# Side chains at the interface between a minibinder and a DNA-binding protein

The starting design was a helical, 75-residue minibinder that sat across a loop and the neighboring helices of its target, a DNA-binding protein (possibly one domain of it).

Target: MTASEDGIERRLAAVADGTADRDAVDRWAGELLRDDAREWDEVSVWALDLLHGIDLRPGPGEPYLHDAEQVRGWLAEYRHRRAQGGGETGQRGSGGGAGRSRRT

Starting binder: SELEIIEELFEENVEELKEMAKEDPSAAAFNAIQLLKNNGVDFKKVSAEDIIEIGKEKGIDFDEDKVFLLVRLFQ

Computed backbone of the complex, before any changes:
Amino acid sequence: MTASEDGIERRLAAVADGTADRDAVDRWAGELLRDDAREWDEVSVWALDLLHGIDLRPGPGEPYLHDAEQVRGWLAEYRHRRAQGGGETGQRGSGGGAGRSRRT
Amino acid sequence: SELEIIEELFEENVEELKEMAKEDPSAAAFNAIQLLKNNGVDFKKVSAEDIIEIGKEKGIDFDEDKVFLLVRLFQ
């Protein structure tokens, strides 16, 4: 797992625990998504998009759009996808995904 | 055109969106994009830059990064 992948996991966990500053997490994720020098795999982009929306509210003074239970679900899915990929960068060359997860 | 629809929708809601953007530019972006989605705007036909520019012309200062995020999410 790369430092960026570990940083994503830590921030998902901190948001789920209620210990994160959601405004800071949003800014961190947004800066990474805007960084054209970085190549992101599909799992990282997915998770960063969720974190970049973490401070959203439907309106001023209203609760956050995403509660801690929802973020716990995202953390579990993120860990699951990382365990399947084994630190993969998202490029495969030839050879399709046959024999990958076949869950129904 | 999609841009004309956006201009009309923002104009019809301009006072609410302006006041919201002063207090919470990210919430204003969310509400503006939701307004467009609810009125059938096709986000494959407009860019976040177009939406931001129309908002600026009407004095609505959206959180620009949030507009880019939300347009990408609804394409």
């Amino acid at each position: 797992m790369t430092a960026s992948e570990d940083g994503i996991e830590r921030r998902l966990a901190a948001v789920a625990d209620g210990t994160a500053d959601r405004d800071a997490v949003d800014r961190w994720a947004g800066e990474l998504l805007r960084d054209d020098a970085r190549e992101w795999d599909e799992v990282s982009v997915w998770a960063l998009d969720l974190l970049h929306g973490i401070d959203l509210r439907p309106g001023p003074g209203e609760p956050y759009l995403h509660d801690a239970e929802q973020v716990r679900g995202w953390l579990a899915e993120y860990r699951h996808r990382r365990a399947q990929g084994g630190g993969e960068t998202g490029q495969r060359g030839s050879g399709g995904g046959a024999g990958r997860s076949r869950r129904t | 055109s999609e841009l004309e629809i956006i201009e009309e929708l923002f104009e019809e809601n301009v006072e609410e969106l302006k006041e919201m953007a002063k207090e919470d530019p990210s919430a204003a972006a969310f509400n503006a994009i939701q307004l467009l989605k609810n009125n059938g705007v096709d986000f494959k036909k407009v860019s976040a830059e177009d939406i931001i520019e129309i908002g600026k012309e009407k004095g609505i200062d959206f959180d620009e990064d949030k507009v880019f995020l939300l347009v990408r999410l609804f394409q």

The binder's first two helices and their connector met the target loop from Leu56 to Leu65. Its fourth helix faced a charged patch formed by target Asp26, Arg34, Asp49 and Asp55, around His52.

All structures and binding outcomes here were predicted by computer, not measured. Each mutant was made from the running best, initially the starting design, and its substitutions were carried forward only if it came out ahead.

## The fourth helix and the loop-facing surface

The first mutant had leucine in place of binder Arg72, which had formed a salt bridge with target Asp49. Our model estimated that this diminished binding. No reliable bound structure emerged, but leucine cannot pair with a carboxylate, so the missing charge was a likely cause.

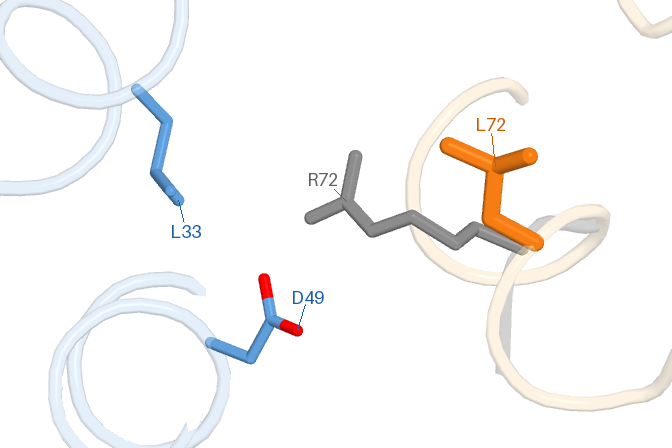
Leucine in place of Arg72, overlaid on the earlier pose near target Leu33 and Asp49, with the old side chain gray, the new one orange and target residues blue. These views use one predicted model apiece and draw its polar contacts as dashes; a bond that most other predictions lack is treated as absent in the text.

Next came valine in place of Phe30 and asparagine in place of Leu69. The ring had rested on target Leu56 and Leu65, and the leucine on target His52. The pair presumably made the binder inferior to the running best, and its placement was uncertain. Both substitutions removed nonpolar surface, so either could have been responsible.

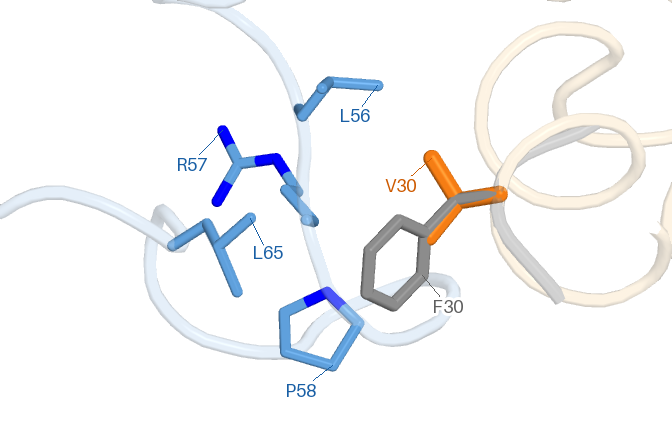
Valine in place of Phe30, overlaid on the earlier pose near target Leu56, Arg57, Pro58 and Leu65.

Phenylalanine in place of Ser26 was combined with serine in place of Lys66. Ser26 had grazed target Asp55 and Leu56. Lys66 had formed salt bridges with target Asp26 and Asp55, hydrogen-bonded to the His52 backbone and leaned on Leu56. The model suggested lower affinity than before, without settling on a pose. Serine probably could not replace lysine's reach and charge, though crowding by the new ring was also possible.

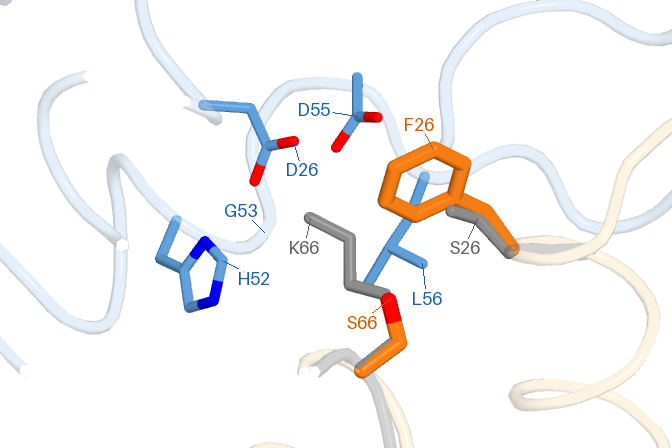
Serine in place of Lys66 and phenylalanine in place of Ser26, overlaid near target Asp26, His52, Asp55 and Leu56.

Glutamate in place of Asp65 lengthened the side chain that had paired with target Arg34. Our model estimated that binding weakened. The new contacts could not be trusted, but since the charge was preserved, the site may have been sensitive to length.

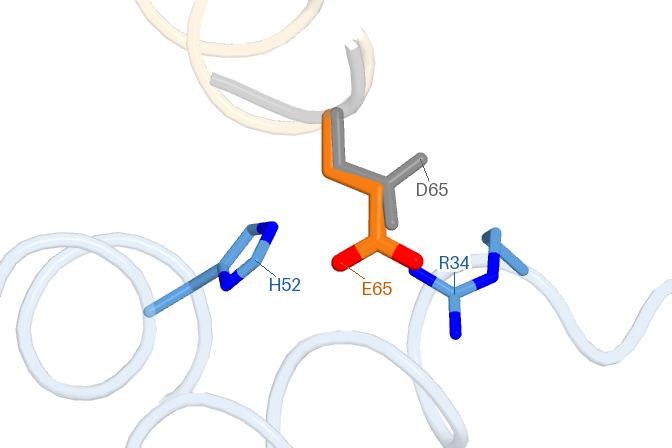
Glutamate in place of Asp65, overlaid near target Arg34 and His52.

Another mutant carried glutamate in place of Phe30, which had lain against target Leu56 and Leu65, and methionine in place of Asn31, which had hydrogen-bonded to the backbone of target Pro58. Its predicted binding was inferior to that of the running best, with no dependable pose. A charge beside the leucines, the loss of the amide, or both could have been at fault.

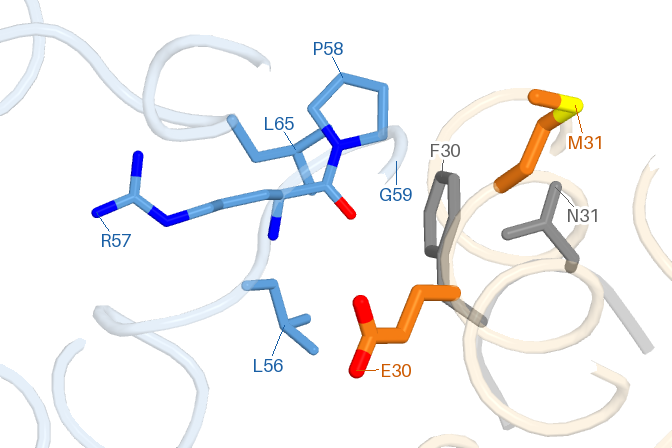
Glutamate in place of Phe30 and methionine in place of Asn31, with target Leu56, Pro58 and Leu65.

Phenylalanine in place of Leu69 enlarged the residue resting on target His52. The model suggested that this lowered affinity, and it left the docking unresolved. A rigid ring perhaps fitted this spot less well than leucine, although both are hydrophobic.

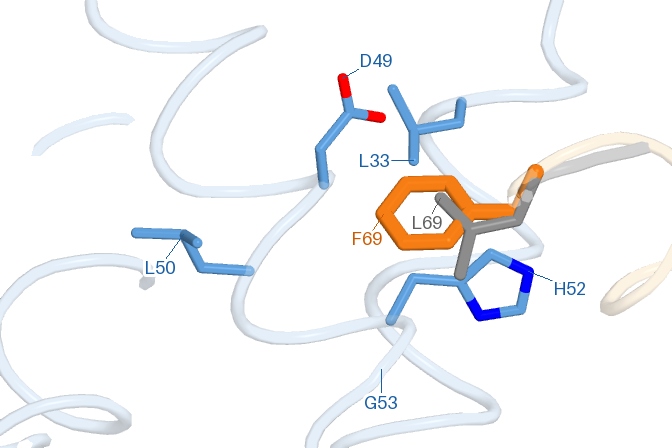
Phenylalanine in place of Leu69, overlaid near target Leu33, Asp49 and His52.

Glutamate in place of Asp24 came with glycine in place of Leu73. The aspartate had sat against target Pro60, while the leucine had brushed target Asp49. Estimated binding fell, and no clear arrangement emerged. Glycine may have loosened the fourth helix, or the longer acid may have fitted poorly beside the proline.

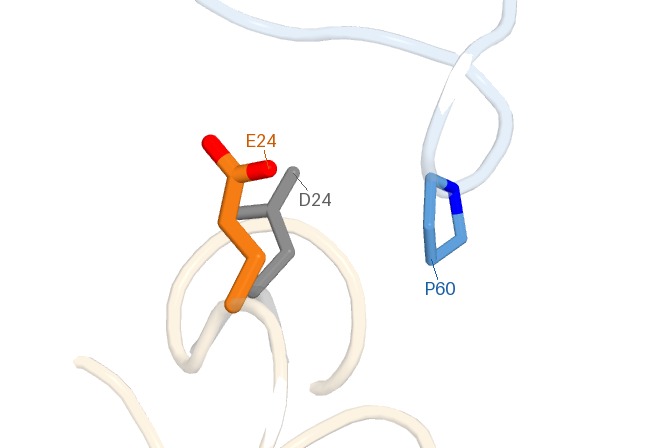
Glutamate in place of Asp24, overlaid near target Pro60.

Tyrosine in place of Asp65 exchanged the acidic partner of target Arg34 for a neutral ring. This presumably left the binder inferior to the running best. The geometry was uncertain, but taken with the glutamate mutant, the result pointed to a preference for a short acid.

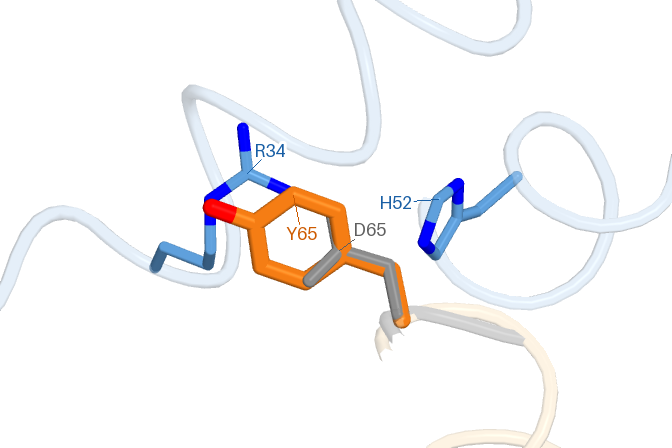
Tyrosine in place of Asp65, overlaid near target Arg34 and His52.

Glutamine in place of Arg72 put a neutral amide where the salt bridge to target Asp49 had been. Modelled affinity was lower than before, with no trustworthy structure. Both leucine and glutamine had now fallen short, suggesting that arginine's charge or reach mattered more than polarity alone.

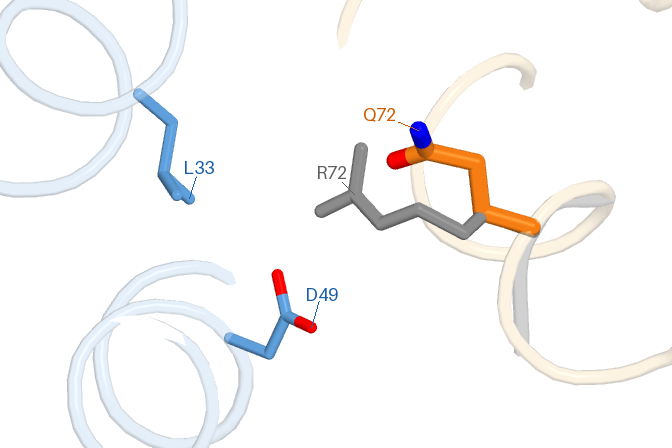
Glutamine in place of Arg72, overlaid near target Leu33 and Asp49.

## Around the turn between the first two helices

Glycine in place of Ser26 removed a side chain from a residue in slight contact with target Asp55 and Leu56. Our model estimated that this boosted binding, and the mutant became the running best. Gly26 only skimmed Leu56, and binder Lys66 lost its hydrogen bond to the target His52 backbone, so the contacts did not explain the gain. Possibly the smaller residue eased a tight approach.

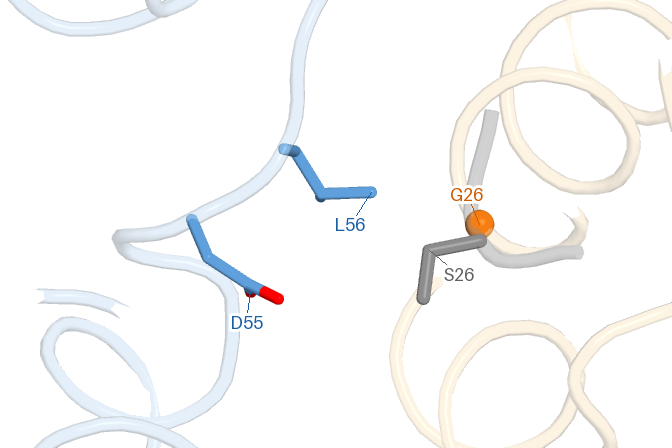
Glycine in place of Ser26, with target Asp55 and Leu56.

On that background, tyrosine went in place of Met20, which had nestled against target Pro60. The binder was predicted to be inferior to the running best and could not be placed reliably. Flexible methionine may have followed the proline's contour better than a bulky ring could.

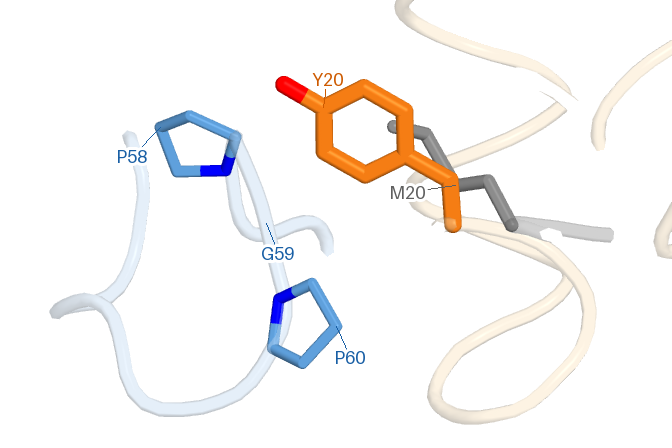
Tyrosine in place of Met20, with target Pro58, Gly59 and Pro60.

## The binder's C-terminus and the charged patch

Asparagine in place of Phe74 altered a fourth-helix residue that had made no lasting contact with the target. The model suggested far higher affinity than before, so Asn74 joined Gly26 in the running best. The asparagine merely grazed Thr104, at the end of the target chain, while binder Lys66 regained its hydrogen bond to target His52. Such modest changes hardly explained so large a gain. Replacing the ring may have helped indirectly, through how the helix sat.

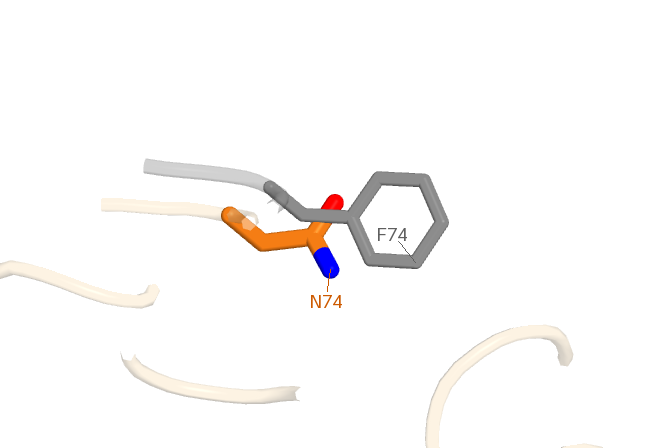
Asparagine in place of Phe74, with no target residue close enough to draw.

Asparagine in place of Leu73 was paired with leucine in place of Gln75. In the running best, Leu73 had a backbone hydrogen bond to target Thr104, which Gln75 touched lightly. Our model estimated that binding was essentially unchanged, and neither substitution was kept. Neither new residue held a steady target contact, and the bond from Lys66 to target His52 disappeared again, so these interactions were probably dispensable.

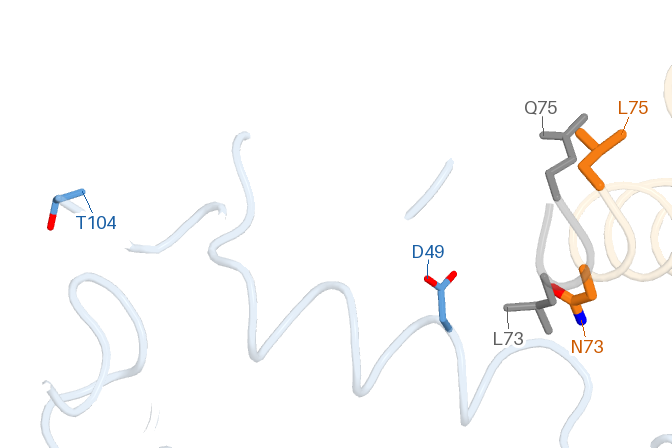
Asparagine in place of Leu73 and leucine in place of Gln75, with target Asp49 and Thr104.

Lysine in place of Asp65 reversed the charge that had paired with target Arg34. This presumably made the binder far inferior to the running best. No convincing complex emerged, but repulsion from the arginine was plausible, and lysine, like glutamate and tyrosine, failed to supply a short acid.

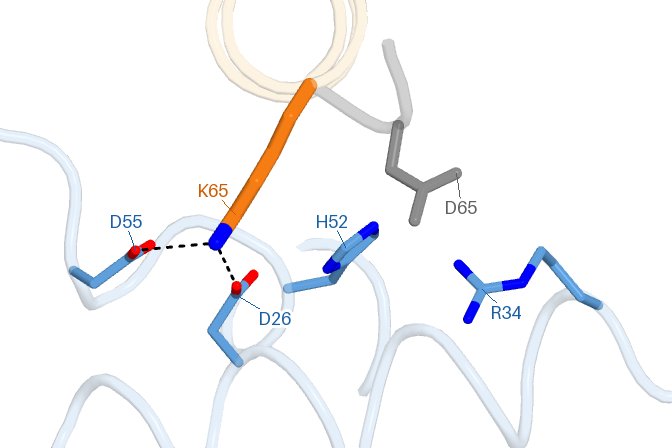
Lysine in place of Asp65, with target Asp26, Arg34, His52 and Asp55.

## The second helix against the target loop

Lysine in place of Ala27 came with valine in place of Leu70. The alanine had sat against target Gly59, and the leucine had just reached target Leu56. The model suggested far lower affinity and gave no firm pose. Lysine may have crowded the target backbone, although valine, a poorer helix former than leucine, could have contributed.

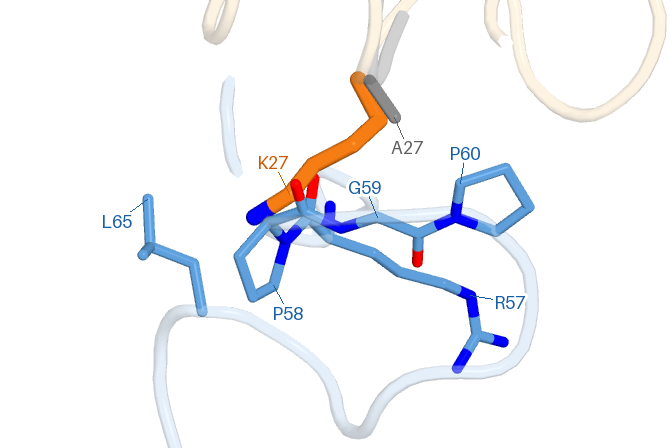
Lysine in place of Ala27, overlaid near target Pro58, Gly59 and Pro60.

Glutamine in place of Ala27 and phenylalanine in place of Asn31 changed the residues that had met target Gly59 and the Pro58 backbone, respectively. Our model estimated that binding dropped sharply, and the new contacts were uncertain. Added bulk against the loop or the loss of asparagine's hydrogen bond could each have explained it.

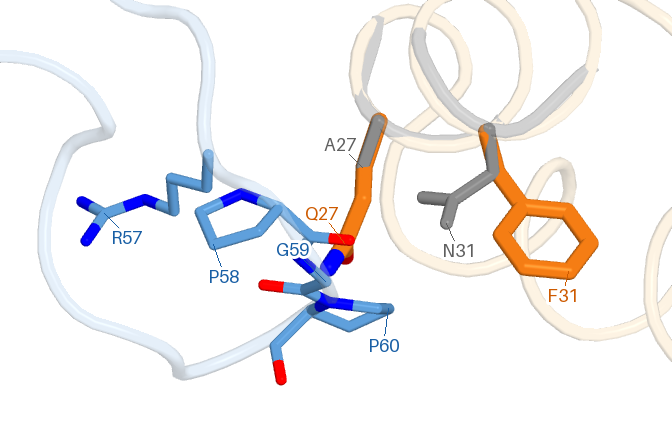
Glutamine in place of Ala27 and phenylalanine in place of Asn31, overlaid near target Arg57 through Pro60.

Tyrosine in place of Phe30 was combined with threonine in place of Gln75. By now the phenylalanine lay against target Pro58 and Leu65, while the glutamine brushed target Thr104. In predicted binding, the mutant was superior to the running best, and both substitutions were kept. Tyr30 retained the ring's partners and Thr75 had no stable target contact, so the contacts offered no clear reason, and neither substitution could be credited alone.

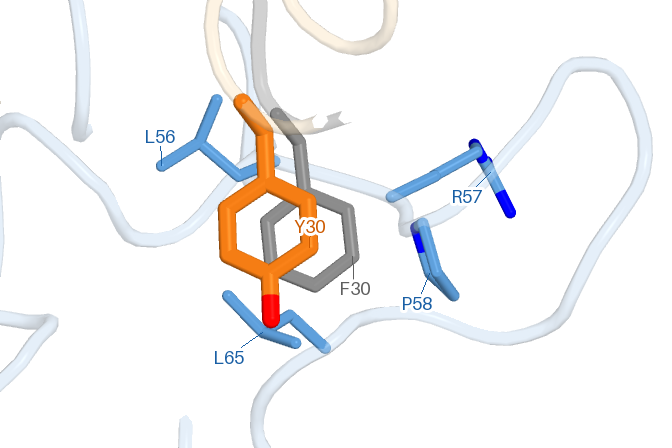
Tyrosine in place of Phe30, with target Leu56, Arg57, Pro58 and Leu65.

## The interface as a whole

The best design overall carried Gly26, Tyr30, Asn74 and Thr75. It had a confidently modelled interface and was predicted to bind far better than the start.

Final binder: SELEIIEELFEENVEELKEMAKEDPGAAAYNAIQLLKNNGVDFKKVSAEDIIEIGKEKGIDFDEDKVFLLVRLNT

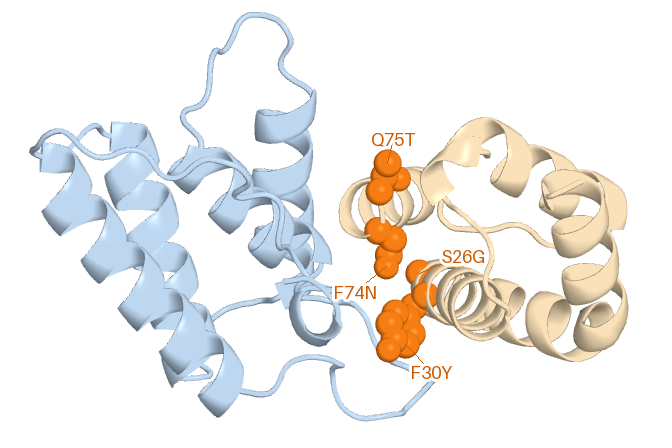
The final complex, with the target pale blue, the binder pale orange and side chains that differ from the start as orange spheres.

Along the target loop, the predictions favored small binder residues at 26 and 27, an aromatic ring at 30 against target Pro58 and Leu65, and Asn31 to bond with the loop's backbone. Binder Met20, Glu23 and Asp24 cradled target Pro60.

At the charged patch, they favored matching both charge and length: binder Asp65 for target Arg34, Lys66 for target Asp26 and Asp55, and Arg72 for target Asp49. Binder Leu69 added packing against target Asp49 and His52, and Leu73 against target Asp49 and Ala98. At 74, asparagine was strongly preferred to phenylalanine despite scant contact.

The evidence at binder positions 24, 27, 30, 31, 66 and 73 came only from paired substitutions and was less certain, and Glu23 was never varied. With that caution, the predictions favored avoiding extra bulk at 26 and 27, aromatic rings at 20 and 69, a longer side chain at 65, and any loss or reversal of the charges in the salt bridges.